Designing a minibinder for an antitoxin toxin-binding domain

This site poses a problem of mixed chemistry: acidic, basic and nonpolar side chains lie close together, and a small binder must accommodate them all. The target is an Antitoxin Xre/MbcA/ParS-like toxin-binding domain-containing protein from Actinomycetes, possibly a single domain of it. All structures here are computer models, and the effects on binding are predicted from them rather than measured.

Target sequence: MPTTHAASAAPTPTPREPSGDSPVYRHVVADTRRALTLAEIGEIVGAGERAIQKWAAGTARPEGAKRDRLLELQYVIEELSDVYKPEGVDIWLHSRQRALDGRRPLDVLKDGEFQTVLQLVQRLAGGPKVR

Starting binder, 70 residues: PSRARAERILRTLLRIQLRPLGPSEPEAARLVRAVIRGEATEESVRRVIRREPDPRDRRVMLRFLREALR

Here is the predicted structure of the unmutated complex.
């Protein structure tokens, strides 16, 4: 007497999850951290320190305005690095500037005035760059 | 202006998104400005963008390219 056990249908393959990891934001946070604390980065981009830590670890990514602000912040720091070594970038961002009406560049960035800071940085770099 | 901001963000993405094999900052700046000025084709930037394997990151770069060119 043969015994037949009906085989279950092969399970449907699980959908492939999208790759959630991107190295760019780990690099951006690492570069920015040379001059700013995680808390300061968060205040500038509008994100909590834990979110910044996740971006630094590659377990989450910034989106929308937070992504855009983080990338703008990176641009400002890159421009500053043409003028100052890393210690000087840190000092400059935390020092009150006459050109900013006595405000710290850090505080101007926290208010979302990236263009104001960038214009000042570009003047410090000595005008037009050779292309 | 919205275009200048898009240009800055695109240059940053090209430099750091592709860091091991991407253009340096002066190369990225030259490339993007040449396309904005009409001195090079949009395809020259698109070729660099295609080096990014993640399609979500490619779409972000293409968005800022479009915004920079309006």
């Amino acid at each position: 007497m043969p015994t037949t056990h009906a085989a279950s249908a092969a399970p449907t393959p699980t959908p492939r999850e999208p790759s959630g990891d991107s190295p760019v934001y780990r690099h951006v946070v690492a570069d920015t951290r040379r001059a700013l604390t995680l808390a300061e980065i968060g205040e500038i981009v509008g994100a909590g320190e834990r979110a910044i830590q996740k971006w630094a670890a590659g377990t989450a990514r910034p989106e929308g305005a937070k992504r855009d602000r983080l990338l703008e912040l990176q641009y400002v720091i890159e421009e500053l690095s043409d003028v100052y070594k890393p210690e000087g970038v840190d000092i400059w961002l935390h020092s009150r500037q006459r050109a900013l009406d006595g405000r710290r560049p850090l505080d101007v960035l926290k208010d979302g005035e990236f263009q104001t800071v960038l214009q000042l940085v570009q003047r410090l770099a000595g005008g037009p760059k050779v292309r | 202006p919205s275009r200048a901001r898009a240009e800055r963000i695109l240059r940053t993405l090209l430099r750091i998104q592709l860091r091991p094999l991407g253009p340096s900052e002066p190369e990225a700046a030259r490339l993007v400005r040449a396309v904005i000025r009409g001195e090079a084709t949009e395809e020259s930037v698109r070729r660099v963008i295609r080096r990014e394997p993640d399609p979500r990151d490619r779409r972000v770069m293409l968005r800022f390219l479009r915004e920079a060119l309006r």

The starting binder meets the target mainly through helix 1 and helix 4. It serves as the first running best. Each mutant carries substitutions in the binder and is made from, and compared with, the running best at that point.

Q: What does R8W/I9H do in helix 1?

A: The pair is predicted to be harmful. Binder R8 originally forms a salt bridge with target E72 and lies against Y75 and L118, while binder I9 touches target L71 and E72. The mutant cannot be placed reliably. Lost charge pairing and poorer nonpolar fit are both plausible causes.

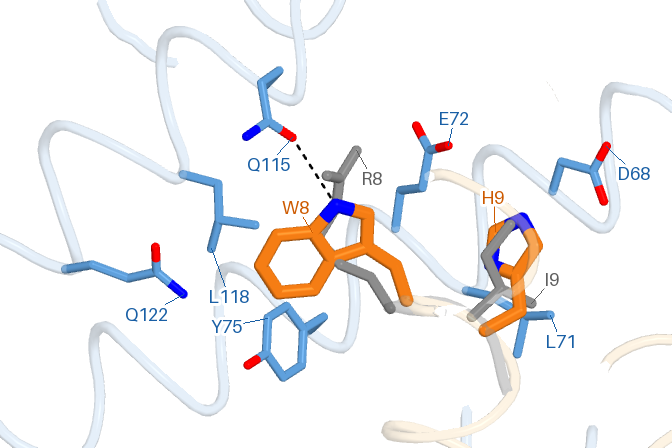
R8W/I9H near target L71, E72, Y75 and L118, with old side chains gray, new ones orange and target residues blue. In every panel, a dashed line is a polar contact in that particular model; only those that persist from model to model count as bonds in the text.

Q: How does Q17Y, also in helix 1, fare?

A: It is predicted to be harmless, with no real gain, and is not kept. Binder Q17 touches target V24, whereas the tyrosine finds no lasting partner. The salt bridge from binder D54 to target R61 also disappears, apparently at little cost.

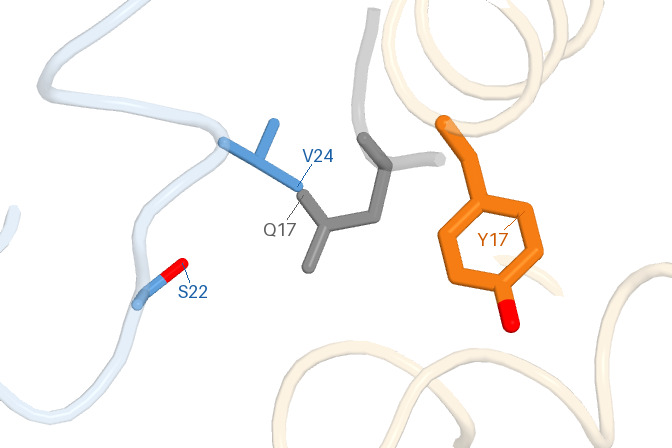
Q17Y beside target S22 and V24.

Q: What follows from T12V in helix 1?

A: This substitution is predicted to be helpful and enters the running best. Threonine rests against target Q74, and valine reaches Y75 as well. Replacing a hydroxyl with a methyl probably suits the aromatic neighbor. Binder I16 and R19 also gain contact with target H27, although binder E25 now sits near the like charge of target E78.

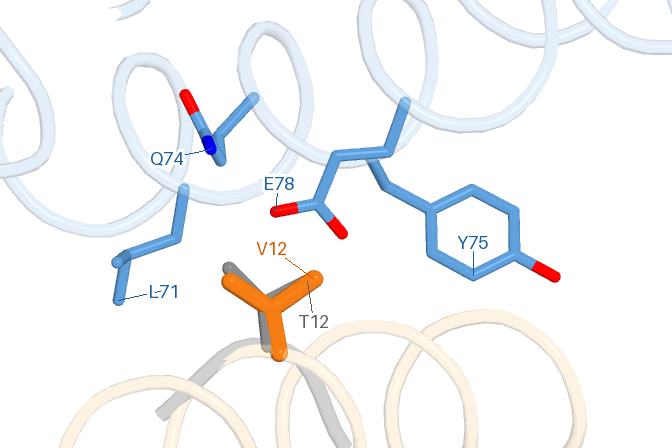
T12V among target L71, Q74, Y75 and E78.

Q: What about P53Y, in the loop before helix 4?

A: It is predicted to be very harmful. The proline only grazes target R16, and the mutant has no dependable placement. So faint a contact explains little, but proline's rigidity may help shape the loop.

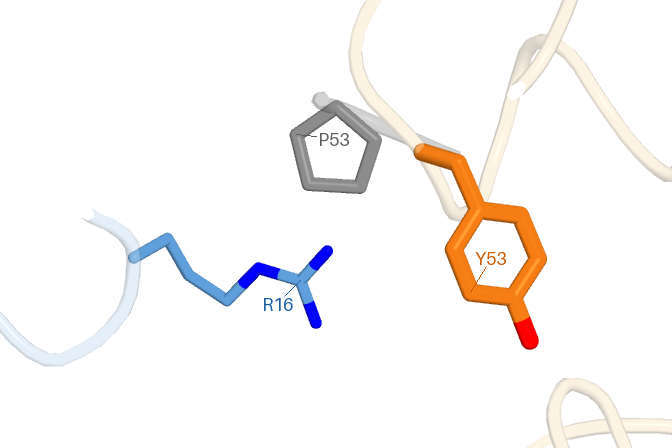
P53Y laid onto the earlier design's pose, near target R16.

Q: How does R5L/E52K, in helix 1 and that same loop, compare?

A: Together these are predicted to be strongly harmful. In the running best, salt bridges join binder R5 to target E72 and binder E52 to target R16. Leucine removes one charge and lysine reverses the other, and the mutant's position is uncertain. Either change could be responsible.

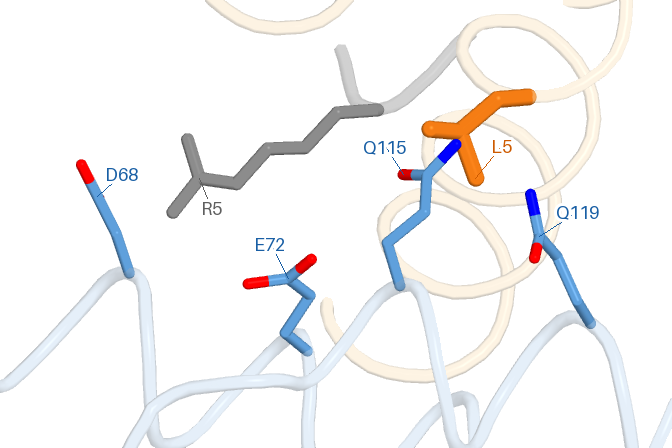
R5L laid onto the earlier design's pose, near target D68 and E72.

Q: What is the effect of I16D in helix 1?

A: Aspartate here is predicted to be harmful. Isoleucine lies against target V24 and H27. Aspartate still touches V24 and hydrogen bonds to its backbone and to H27, while binder R11 and V12 gain contacts with target Y75 and L71, respectively. The cost of partly burying a charge probably outweighs these additions.

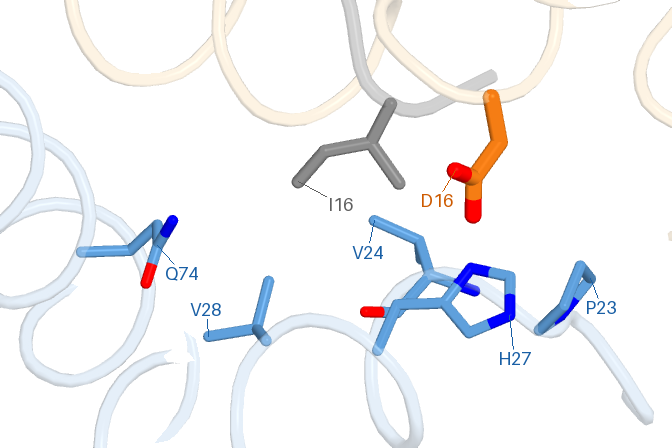
I16D beside target V24, H27 and V28.

Q: How does the loop substitution D54Y turn out?

A: It is predicted to be harmful. A salt bridge with target R61 gives way to tyrosine contacts with target D21 and P23, and binder R19 loses its hold on target H27. Since Q17Y sheds the same bridge without harm, that loss alone is unlikely to explain the result.

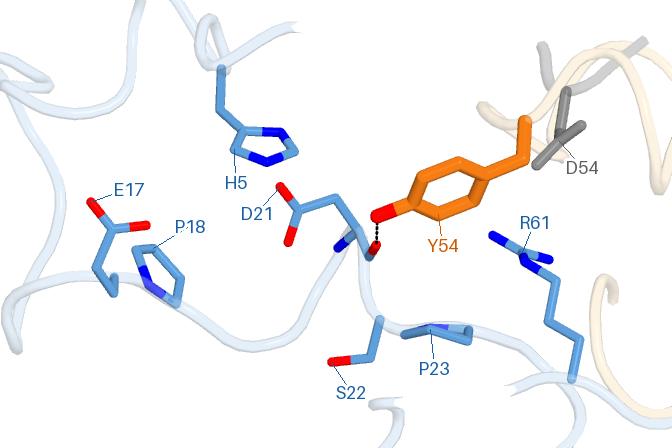
D54Y near target D21, P23 and R61.

Q: What happens with L13K in helix 1?

A: The change is predicted to be severely harmful. Binder L13 makes a nonpolar contact with target L71, and with lysine no trustworthy arrangement emerges. A charged group probably fits poorly against that leucine.

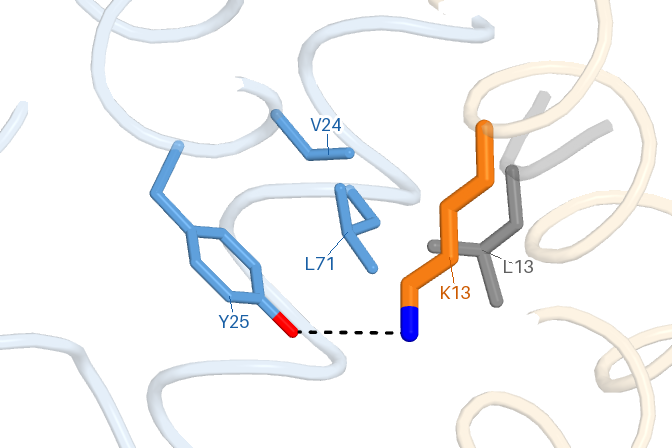
L13K beside target V24, Y25 and L71.

Q: What does E25I do in the loop after helix 1?

A: It is predicted to be very harmful. Binder E25 lies near target E78, so removing its charge might seem to ease repulsion, yet the mutant cannot be positioned with confidence. The contacts do not explain this.

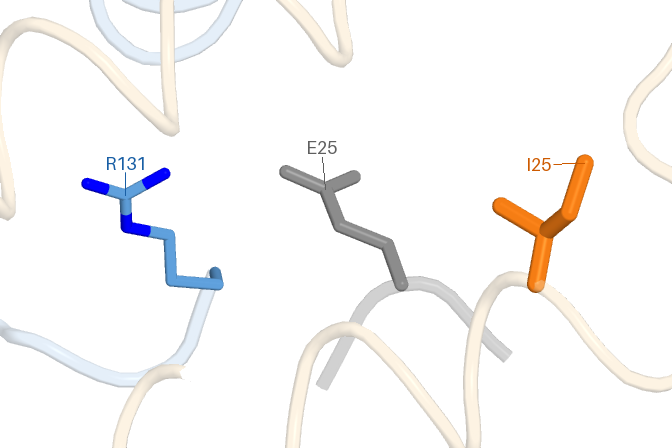
E25I laid onto the earlier design's pose, near target R131.

Q: How does P26V, at the start of helix 2, fare?

A: Valine is predicted to be strongly harmful. The proline has no lasting target contact, and the mutant has no reliable placement. The cause may lie within the binder, since proline often suits the start of a helix.

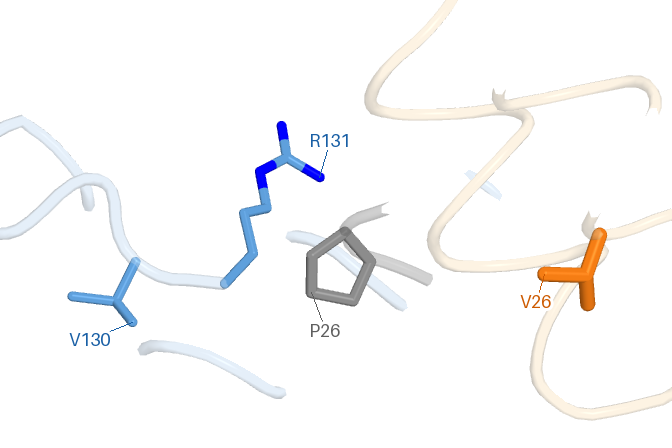
P26V laid onto the earlier design's pose, near target V130 and R131.

Q: What comes of R56Y in helix 4?

A: This one is predicted to be harmless, about level with the running best, and is not adopted. Arginine touches target R61 despite their like charges and pairs with target E63. Tyrosine keeps the R61 contact with neither charge interaction, and binder R63 loses a salt bridge to target D68. Relief and loss may cancel.

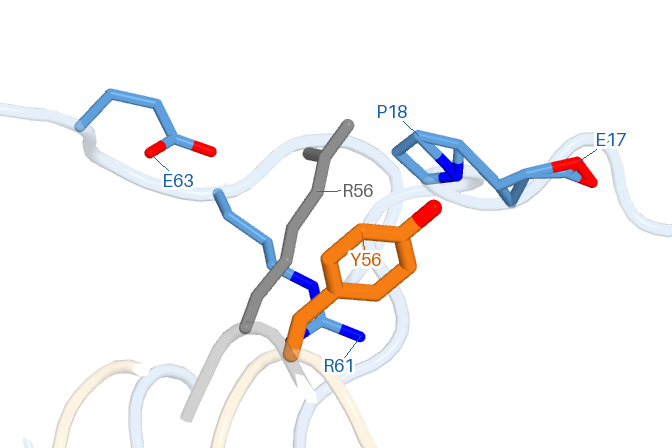
R56Y near target R61 and E63.

Q: What about P26I in helix 2?

A: Isoleucine is predicted to be very harmful. Again there is no steady target contact to lose, and the mutant's placement is doubtful. The agreement with P26V suggests that the backbone here prefers proline to a beta-branched residue.

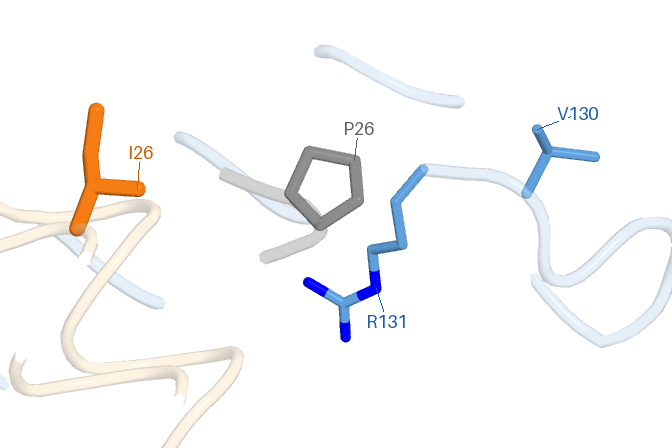
P26I laid onto the earlier design's pose, beside target V130 and R131.

Q: How does R5E/I16D in helix 1 compare?

A: The combination is predicted to be severely harmful. Acids replace the arginine paired with target E72 and the isoleucine against target V24 and H27, and no dependable complex results. I16D alone does less damage, so R5E probably adds to it, perhaps by repelling E72.

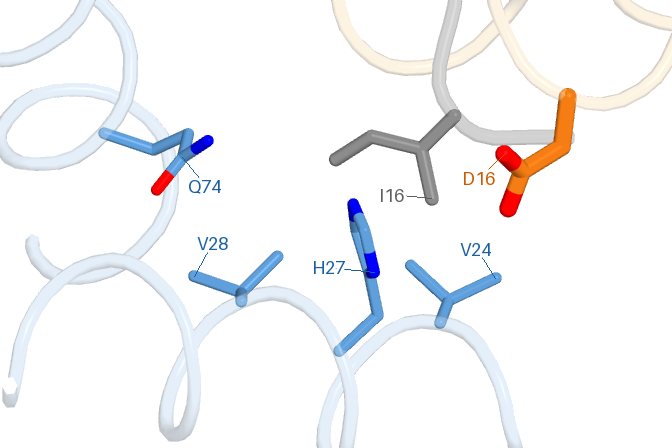
I16D laid onto the earlier design's pose, near target V24, H27 and V28.

Q: What does S44E do in helix 3?

A: It is predicted to be helpful and joins T12V in the running best. Neither serine nor glutamate steadily touches the target. Binder E25 is no longer close to target E78, but the contacts offer no firm explanation. Glutamate's greater tendency to form helices may contribute.

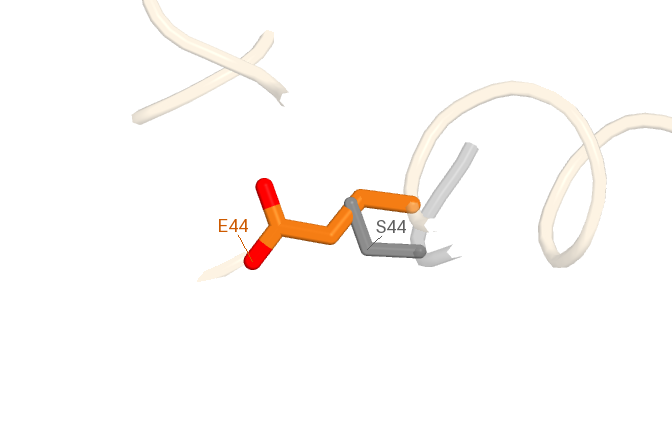
S44E with the old binder laid onto the new pose and no target residue close enough to draw.

Q: What is the effect of R5Y in helix 1?

A: Tyrosine is predicted to be strongly harmful. It still leans on target E72 but cannot form arginine's salt bridge, and binder I9 shifts from target D68 to E72. This single substitution suggests that position 5 needs its positive charge, consistent with the mutants containing R5L and R5E.

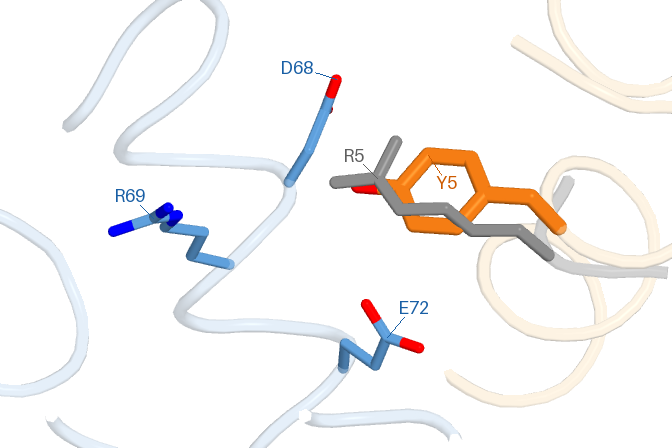
R5Y beside target D68, R69 and E72.

Q: How does I9N/F64W, spanning helices 1 and 4, turn out?

A: The pair is predicted to be very harmful. Binder I9 touches target D68 and L71; asparagine keeps L71 and hydrogen bonds to D68. Binder F64 rests on target D68, whereas tryptophan meets R67 and L71. Helix 1 also gains nonpolar contacts elsewhere. Polarity at position 9 or bulk at position 64 could be the cost, and the two cannot be separated.

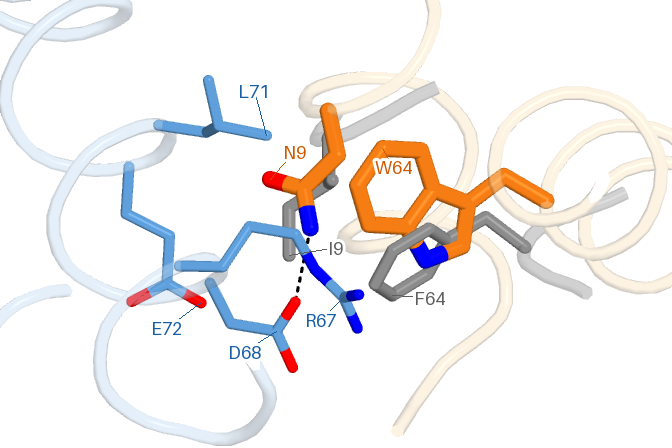
I9N/F64W among target R67, D68, L71 and E72.

Q: What happens with P53L/D57E, in helix 4 and the loop before it?

A: This mutant is predicted to be severely harmful. Leucine loses proline's faint contact with target R16. Glutamate keeps aspartate's salt bridge to target R61 but hydrogen bonds to target Y25 instead of S22. The binder shifts, and its R56 no longer rests on target R61. A looser loop or the longer acid might be the cause.

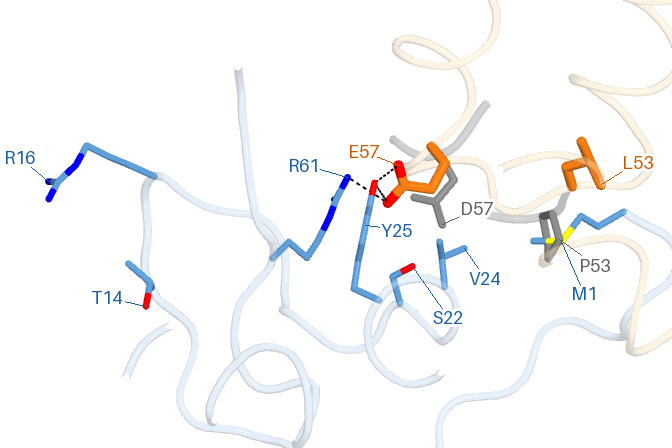
P53L/D57E near target R16, S22, Y25 and R61.

Q: What follows from A4E/L14F in helix 1?

A: The pair is predicted to be very helpful, and both enter the running best. Neither position has a steady target contact before or after, though binder I9 gains one with target E72. An indirect effect on how helix 1 sits is possible, but the contacts do not explain so large a gain, and neither substitution can be credited alone.

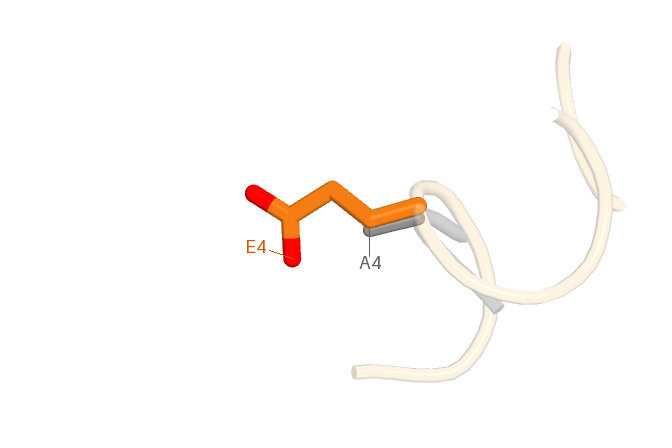
A4E, with no target residue close enough to draw.

The overall best carries A4E/T12V/L14F/S44E. Its interface is modelled with confidence, and it is predicted to bind far better than the start.

Final binder: PSRERAERILRVLFRIQLRPLGPSEPEAARLVRAVIRGEATEEEVRRVIRREPDPRDRRVMLRFLREALR

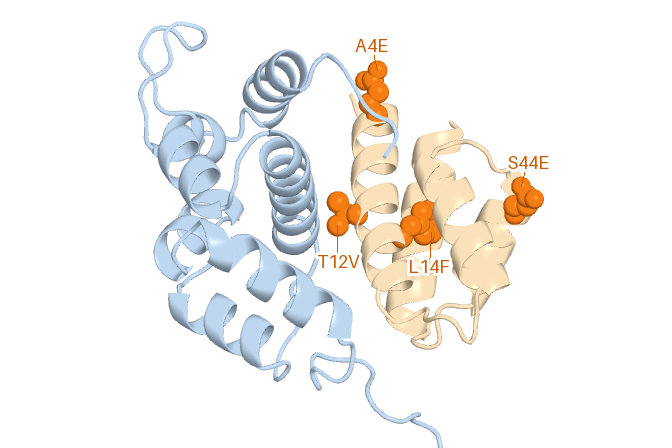
The whole final complex, with the target pale blue, the binder pale orange and side chains that differ from the start as orange spheres.

The predictions favor a helix 1 that combines positive charges with a nonpolar center. Binder R5 pairs with target D68 and E72, R8 with target E72, R15 with target E78, and R19 with target D31; the evidence for needing the charge is clearest at position 5. Between them, aliphatic side chains are favored: binder I9 and L13 against target L71, V12 against target Q74 and Y75, and I16 against target V24 and H27. On helix 4, binder D57 engages target S22 and R61, while V60 and F64 rest on target R67 and D68, respectively. Binder positions 17 and 56 tolerate tyrosine.

The predictions also favor keeping binder E44 and the E4/F14 pair, along with E25, P26, P53 and D54, although these have little or no direct part in the final interface. They disfavor removing the positive charge at position 5, putting charge at position 13 or 16, and replacing either of those prolines. Extra contacts alone are no sign of better predicted binding.